Client: What is the most distinctive residue at this site?

Consultant: Arguably a target glutamate set between two arginines on one helix. Charged side chains surround it, beside a patch of leucines and alanines.

Client: The target is a type III secretion protein from Rhizobiaceae: MPKKSPLEQLRKIRNLRAENLSWQLAEARGAIARLAEERKREGAEFEAVQARVDQASIGQNLAAGKFVSGAEVHAIVQKQSKLRAMEAEAQDRGRALEEAVAAAERRADRLEDEVARARRIATRTDILSDMIKSLENE

The starting binder is a nanobody, numbered sequentially along its chain: EVQLVESGGGLVQPGGSLRLSCTASGMIDDISSMGWYRQAPGNQRELAATIFIEDYIYYADSVKGRFTISRDKNTVYLQMNSLKPEDTAVYYCHLIILLGPTPRASYWGQGTQVTVSS

Folding the sequences together gives this model.
Amino acid sequence: MPKKSPLEQLRKIRNLRAENLSWQLAEARGAIARLAEERKREGAEFEAVQARVDQASIGQNLAAGKFVSGAEVHAIVQKQSKLRAMEAEAQDRGRALEEAVAAAERRADRLEDEVARARRIATRTDILSDMIKSLENE
Amino acid sequence: EVQLVESGGGLVQPGGSLRLSCTASGMIDDISSMGWYRQAPGNQRELAATIFIEDYIYYADSVKGRFTISRDKNTVYLQMNSLKPEDTAVYYCHLIILLGPTPRASYWGQGTQVTVSS
């Protein structure tokens, strides 16, 4: 294997690091997009459940002026309780997704800084390597 | 049809540990999340922990630092350490899969009892 200068080896290492960090940043941005899309879907589900809770409320049934039996009141209460449980579960998932999106955003922010730093270091190493090559007698 | 098979529940003393597992079988295309809800008597079901895509993880504040969720393909695990009587509940595996741009499918396990008692 032909010998390489320590500076040329360093140049390669620094450029590979910048490339690796750039790939990690692209992955982090993809995760933000996918998690944000799922957050949108959870929000739509939550709103749909909320509408069903509103329609099933005892207050709306009583406001319509209906006379209802004890069995009918029981059925309304059971349906409302089930829908409120679904609402709470959707709210928990929405909160969990907000945290996941925020975590993915923080990771991308850190990687943006790392990529910028790695690129500056690689660029300075490239410049130094080129300057030394231009000074060498061949 | 997707089926969820849960295991690992039981009776344990305070401070003890249990490991729950849940395996999804059937036609699984694209998993959006797998996780665990729990329901204590008289309470509504609450989300305890879940894994989203790219292994982004959520823990409820009540279990942070004590529970660890992990996934290996179609199986999700919940390692429960330093168990407290307040952790006594039925634990339900929950799976969401994507069937395309709009429809999602949600599946629940049958539940496994975890009891923390002296």
């Amino acid at each position: 294997m032909p010998k390489k200068s320590p500076l040329e080896q360093l140049r390669k290492i620094r450029n590979l690091r910048a490339e690796n960090l750039s790939w990690q940043l692209a992955e982090a941005r993809g995760a933000i997009a996918r998690l944000a899309e799922e957050r949108k879907r959870e929000g739509a589900e939550f709103e749909a459940v909320q509408a069903r809770v509103d329609q099933a409320s005892i207050g709306q049934n009583l406001a319509a002026g209906k006379f209802v039996s004890g069995a009918e009141v029981h059925a309304i209460v059971q349906k409302q309780s089930k829908l409120r449980a679904m609402e709470a579960e959707a709210q928990d998932r929405g909160r969990a997704l907000e945290e996941a999106v925020a975590a993915a955003e923080r990771r991308a922010d850190r990687l943006e800084d790392e990529v910028a730093r790695a690129r500056r270091i690689a660029t300075r190493t490239d410049i130094l390597s080129d300057m030394i090559k231009s000074l060498e007698n061949e | 049809e997707v089926q969820l098979v849960e295991s690992g529940g039981g009776l344990v003393q305070p401070g003890g540990s249990l490991r729950l597992s849940c395996t999804a079988s059937g036609m699984i295309d694209d998993i959006s999340s797998m996780g665990w809800y729990r329901q204590a008597p008289g309470n509504q079901r609450e989300l305890a922990a879940t894994i989203f895509i790219e292994d982004y993880i959520y823990y409820a504040d009540s279990v942070k630092g004590r529970f660890t969720i992990s996934r290996d393909k179609n199986t999700v695990y919940l390692q429960m350490n330093s168990l407290k009587p307040e952790d006594t509940a039925v634990y339900y595996c929950h799976l969401i899969i994507l069937l395309g741009p709009t429809p999602r499918a949600s599946y629940w396990g049958q539940g496994t009892q975890v009891t923390v008692s002296s």

Consultant: Then that glutamate is the target's E38, between R34 and R41. Every structure and binding effect I describe is computed, not measured. Each candidate is compared with the incumbent, the best design so far.

Client: The binder's I96, in CDR3, grazes the target's E38, E42 and R93. Does I96S reduce the hold on the target?

Consultant: No, the predicted hold becomes firmer, so I96S is kept. Serine grazes only E38, while the binder's G100 gains a backbone hydrogen bond to the target's R41. A small polar residue probably suits these charged surroundings better.

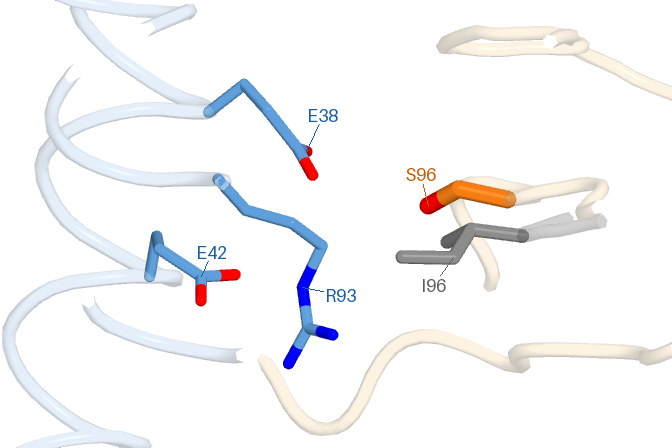
I96S is shown with the target's E38, E42 and R93, the old side chain gray, the new one orange and target residues blue. Each close-up shows one of several predicted models, with close polar atoms joined by dashes; some don't hold up in repeat predictions, and the text doesn't count them.

Client: The binder's S33, in CDR1, has no steady target contact. Tell me whether S33R affects binding.

Consultant: It seems to: predicted binding weakens sharply. No reliable pose emerges, so contacts can't explain why.

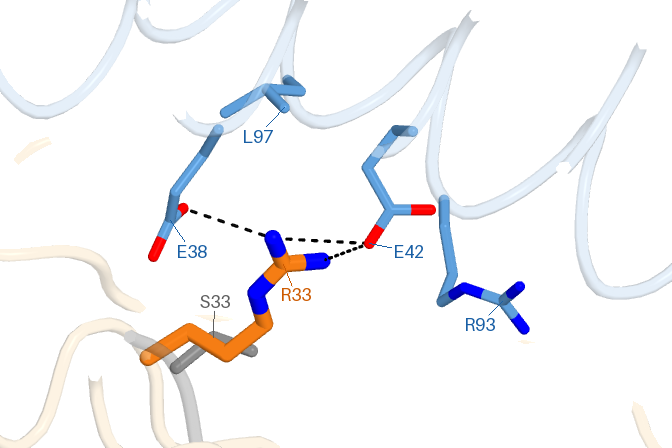
S33R is shown with the target's E38, E42, R93 and L97.

Client: In CDR2, T50 brushes the target's A96, and Y56 rests against its L35, A103 and A104. How would T50F with Y56L change engagement?

Consultant: It greatly weakens modelled engagement, leaving no dependable pose. Added bulk at 50 or the lost ring at 56 could be responsible.

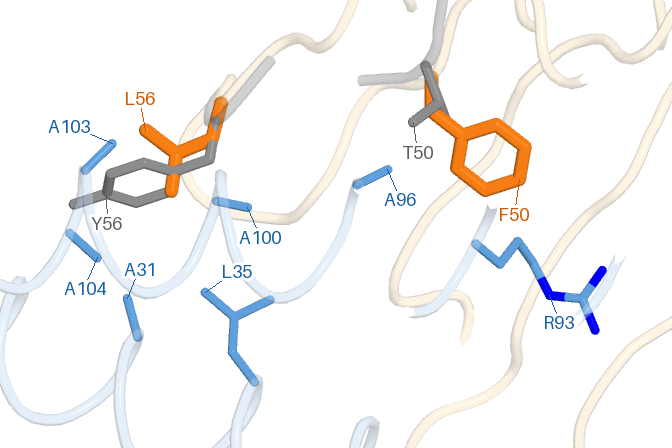
T50F and Y56L are shown with the target's A31, L35, R93, A96, A100, A103 and A104.

Client: CDR2's Y58 lies against the target's A96 and E99. CDR3's R104 forms salt bridges with its E38, E42 and E45, close to its R93. Do Y58G and R104D reduce the hold?

Consultant: Yes, the predicted hold is much reduced, and the pose is uncertain. Glycine gives up a packing surface and aspartate would face three glutamates, though neither effect is isolated.

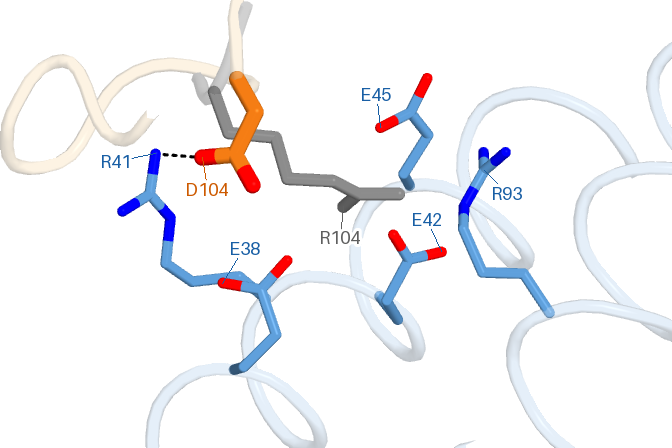
R104D is shown with the target's E38, R41, E42, E45 and R93.

Client: L98, in CDR3, only skims the target's E38 and R41. Tell me whether L98D affects binding.

Consultant: It seems to: predicted binding improves, and L98D joins the incumbent. Aspartate makes a salt bridge and a backbone hydrogen bond with R41, and sits against E38. That pairing probably outweighs the nearby like charge and the loss of two binder contacts, G100's bond to R41 and R104's bridge to E38.

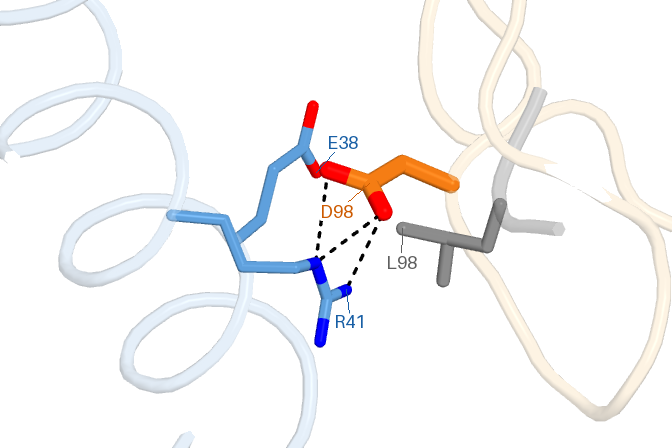
L98D is shown with the target's E38 and R41.

Client: Neither I57 in CDR2 nor A105 in CDR3 steadily touches the target. How would I57P with A105Q change engagement?

Consultant: It strengthens computed engagement, and both are carried forward. Neither new residue makes steady contact, but the binder's E54 now packs against the target's R34 and L35 in place of I53, and framework K64 bridges to the target's E99. Proline may reshape CDR2, but the credit can't be divided.

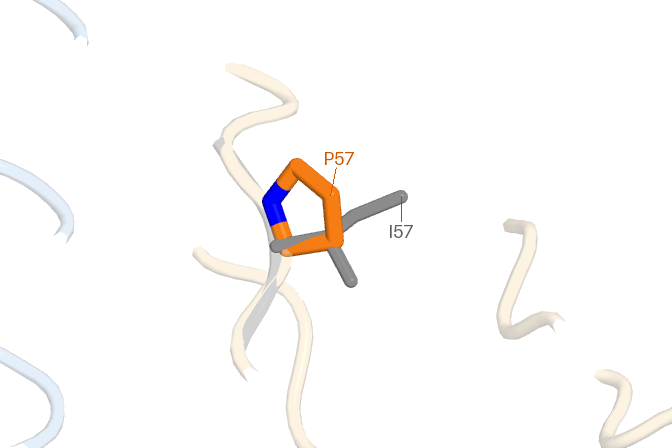
I57P is shown with no target residue close enough to draw.

Client: The binder's S33 now hydrogen-bonds to the target's R93, and CDR2's I53 grazes its R34. Do S33R and I53V reduce the hold?

Consultant: No, the predicted hold is about the same, so the incumbent stays. Arginine bridges to the target's E38 and E42 and leans on L97, while valine still grazes R34. The new bridges may merely offset the lost hydrogen bond.

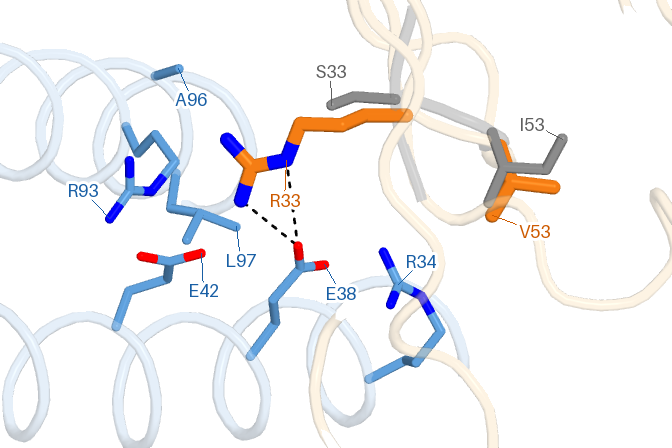
S33R and I53V are shown with the target's R34, E38, E42, R93, A96 and L97.

Client: Tell me whether I53V alone affects binding, given that light touch on the target's R34.

Consultant: It doesn't appear to in the predictions, and it isn't kept. Valine makes the same glancing contact, so isoleucine's extra carbon probably contributes little.

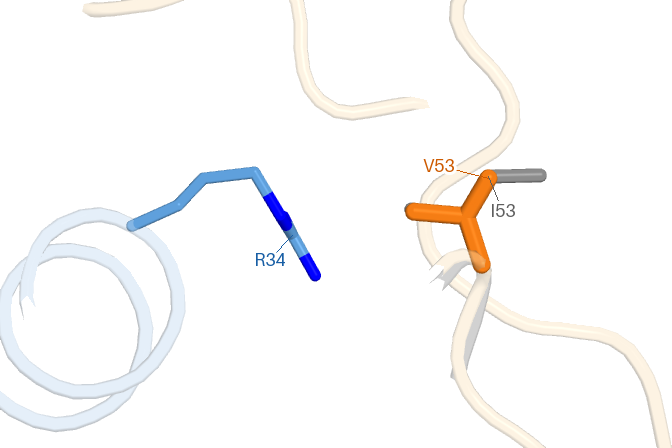
I53V is shown with the target's R34.

Client: CDR3's P103 brushes the target's E45, while S33 bonds to its R93. How would S33R with P103G change engagement?

Consultant: It weakens predicted engagement severely. Arginine bridges to E38 and E42 but sits near the positive R93, and glycine makes no steady contact. Repulsion, a looser loop or both could be at work.

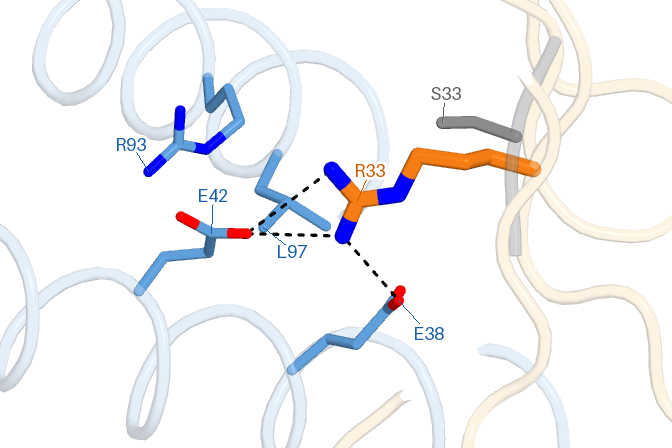
S33R is shown with the target's E38, E42, R93 and L97.

Client: S32, in CDR1, hydrogen-bonds to the target's E38. Does S32D reduce the hold?

Consultant: Yes, the modelled hold is far weaker, with no trustworthy pose. Aspartate would likely turn a hydrogen bond into repulsion between two acids.

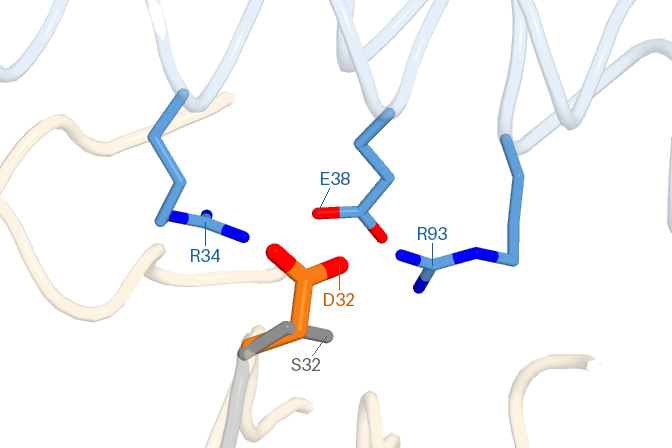
S32D, laid onto the earlier design's pose, is shown with the target's R34, E38 and R93.

Client: Tell me whether S33R alone affects this incumbent's binding, where serine bonds to the target's R93.

Consultant: It seems to: predicted binding weakens greatly. Arginine again reaches E38 and E42 while lying near R93. The binder's L47 loses its backbone bond to the target's D92, and I53 takes over E54's packing on R34 and L35. The long side chain may unsettle the interface, though the contacts don't establish why it is tolerated alongside I53V.

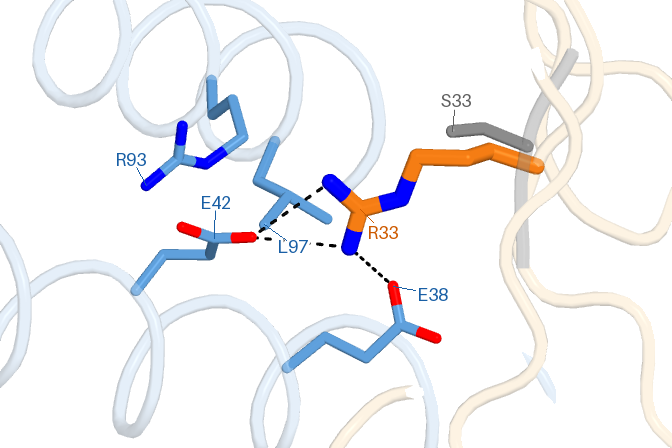
S33R is shown with the target's E38, E42, R93 and L97.

Client: The binder's R104 now bridges to the target's E42 and E45 and rests against its R93. How would R104Y change engagement?

Consultant: It weakens expected engagement by a wide margin. Tyrosine packs against the target's E38 and R41 and hydrogen-bonds to R41, but both salt bridges vanish. This acidic spot apparently needs a positive partner.

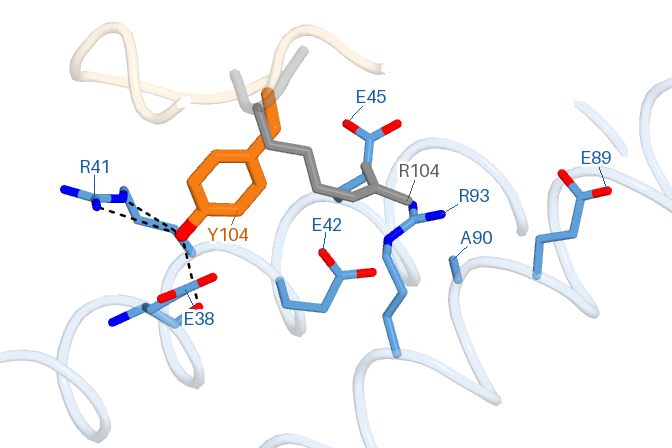
R104Y is shown with the target's E38, R41, E42, E45, E89, A90 and R93.

Client: The binder's Y56 now covers the target's A100, A103 and A104, and its S96 skims the target's E38 and R93. Do Y56F and S96W reduce the hold?

Consultant: Yes, the predicted hold drops steeply, and no convincing pose remains. Tryptophan may crowd a position where serine outperforms isoleucine, but tyrosine's lost hydroxyl could matter too.

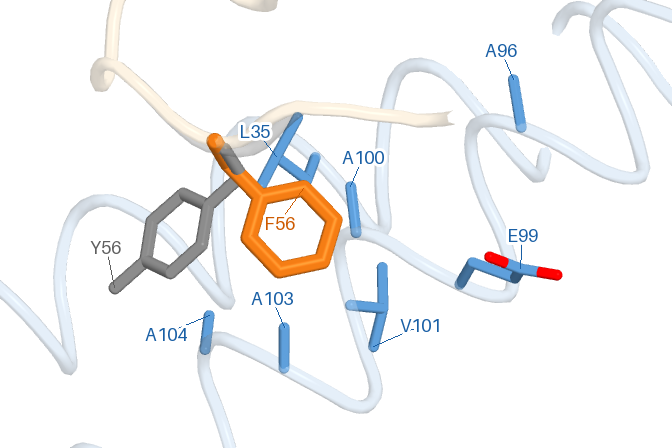
Y56F, laid onto the earlier design's pose, is shown with the target's L35, A96, E99, A100, V101, A103 and A104.

Client: CDR2's E54 packs against the target's A31, R34 and L35 and forms a salt bridge with R34. Tell me whether E54T affects binding.

Consultant: It seems to: predicted binding weakens. Threonine keeps only the A31 contact, presumably lacking both the charge and the reach.

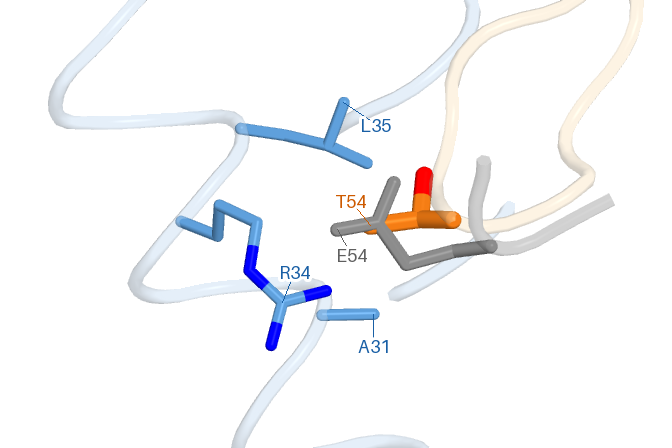
E54T is shown with the target's A31, R34 and L35.

Client: How would E54D, at that same contact with the target's A31, R34 and L35, change engagement?

Consultant: It weakens computed engagement drastically. The binder adopts a different pose, with aspartate bridging to the target's R124. Charge alone seems insufficient, so glutamate's length probably matters.

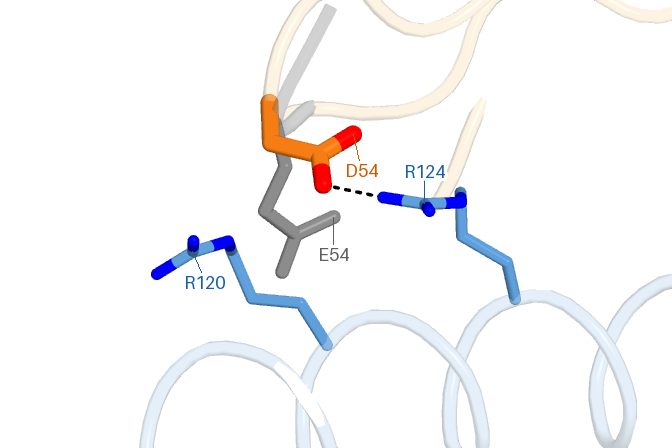
E54D is shown with the target's R120 and R124, the old binder laid onto the new pose.

Client: The binder's Y56 lies on the target's A100, A103 and A104, and Y58 on its R95, A96 and E99. Do Y56R and Y58W reduce the hold?

Consultant: Yes, the predicted hold is greatly reduced, without a credible pose. Arginine may suit the alanine patch poorly, or tryptophan may be too large.

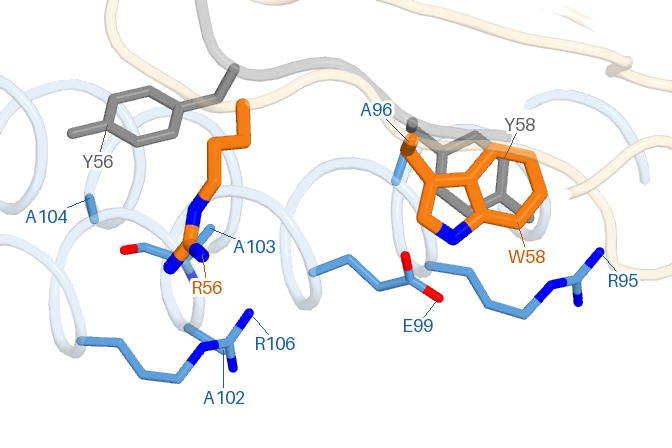
Y56R and Y58W, laid onto the earlier design's pose, are shown with the target's R95, A96, E99, A102, A103, A104 and R106.

Client: Which design is best overall?

Consultant: The one carrying I57P, I96S, L98D and A105Q. It is predicted to bind far better than the start, with moderate confidence in its interface: EVQLVESGGGLVQPGGSLRLSCTASGMIDDISSMGWYRQAPGNQRELAATIFIEDYPYYADSVKGRFTISRDKNTVYLQMNSLKPEDTAVYYCHLSIDLGPTPRQSYWGQGTQVTVSS

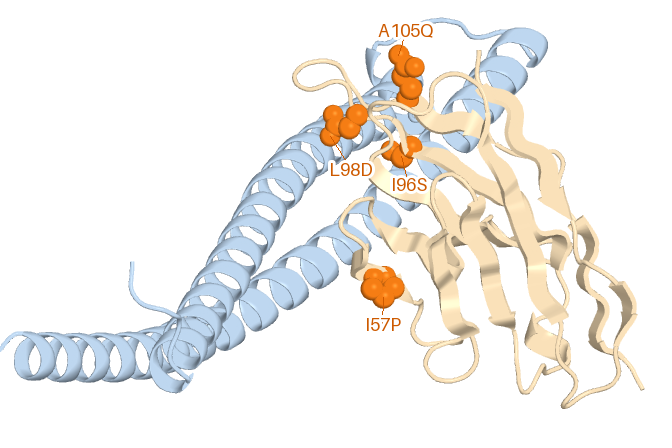
The final complex is shown with the target pale blue, the binder pale orange and side chains that differ from the start as orange spheres.

Client: What does this target want from a binder?

Consultant: The predictions favor carefully placed charges: glutamate at binder position 54 for the target's R34, aspartate at 98 for R41 and R34, and arginine at 104 for E42 and E45. They also favor serines at 32 and 33, bonding to the target's E38 and R93, and a small polar residue at 96.

The binder's F52, Y56 and Y58 cover the leucine and alanine patch, though F52 is never varied and the tyrosines change only in pairs of replacements. Framework L47 and K64 meet the target's D92 and E99. Proline at 57 and glutamine at 105 are favored together, and position 53 accepts isoleucine or valine.

The predictions argue against an acid at 32, a shorter side chain at 54, losing the positive charge at 104 and, in most settings, arginine at 33.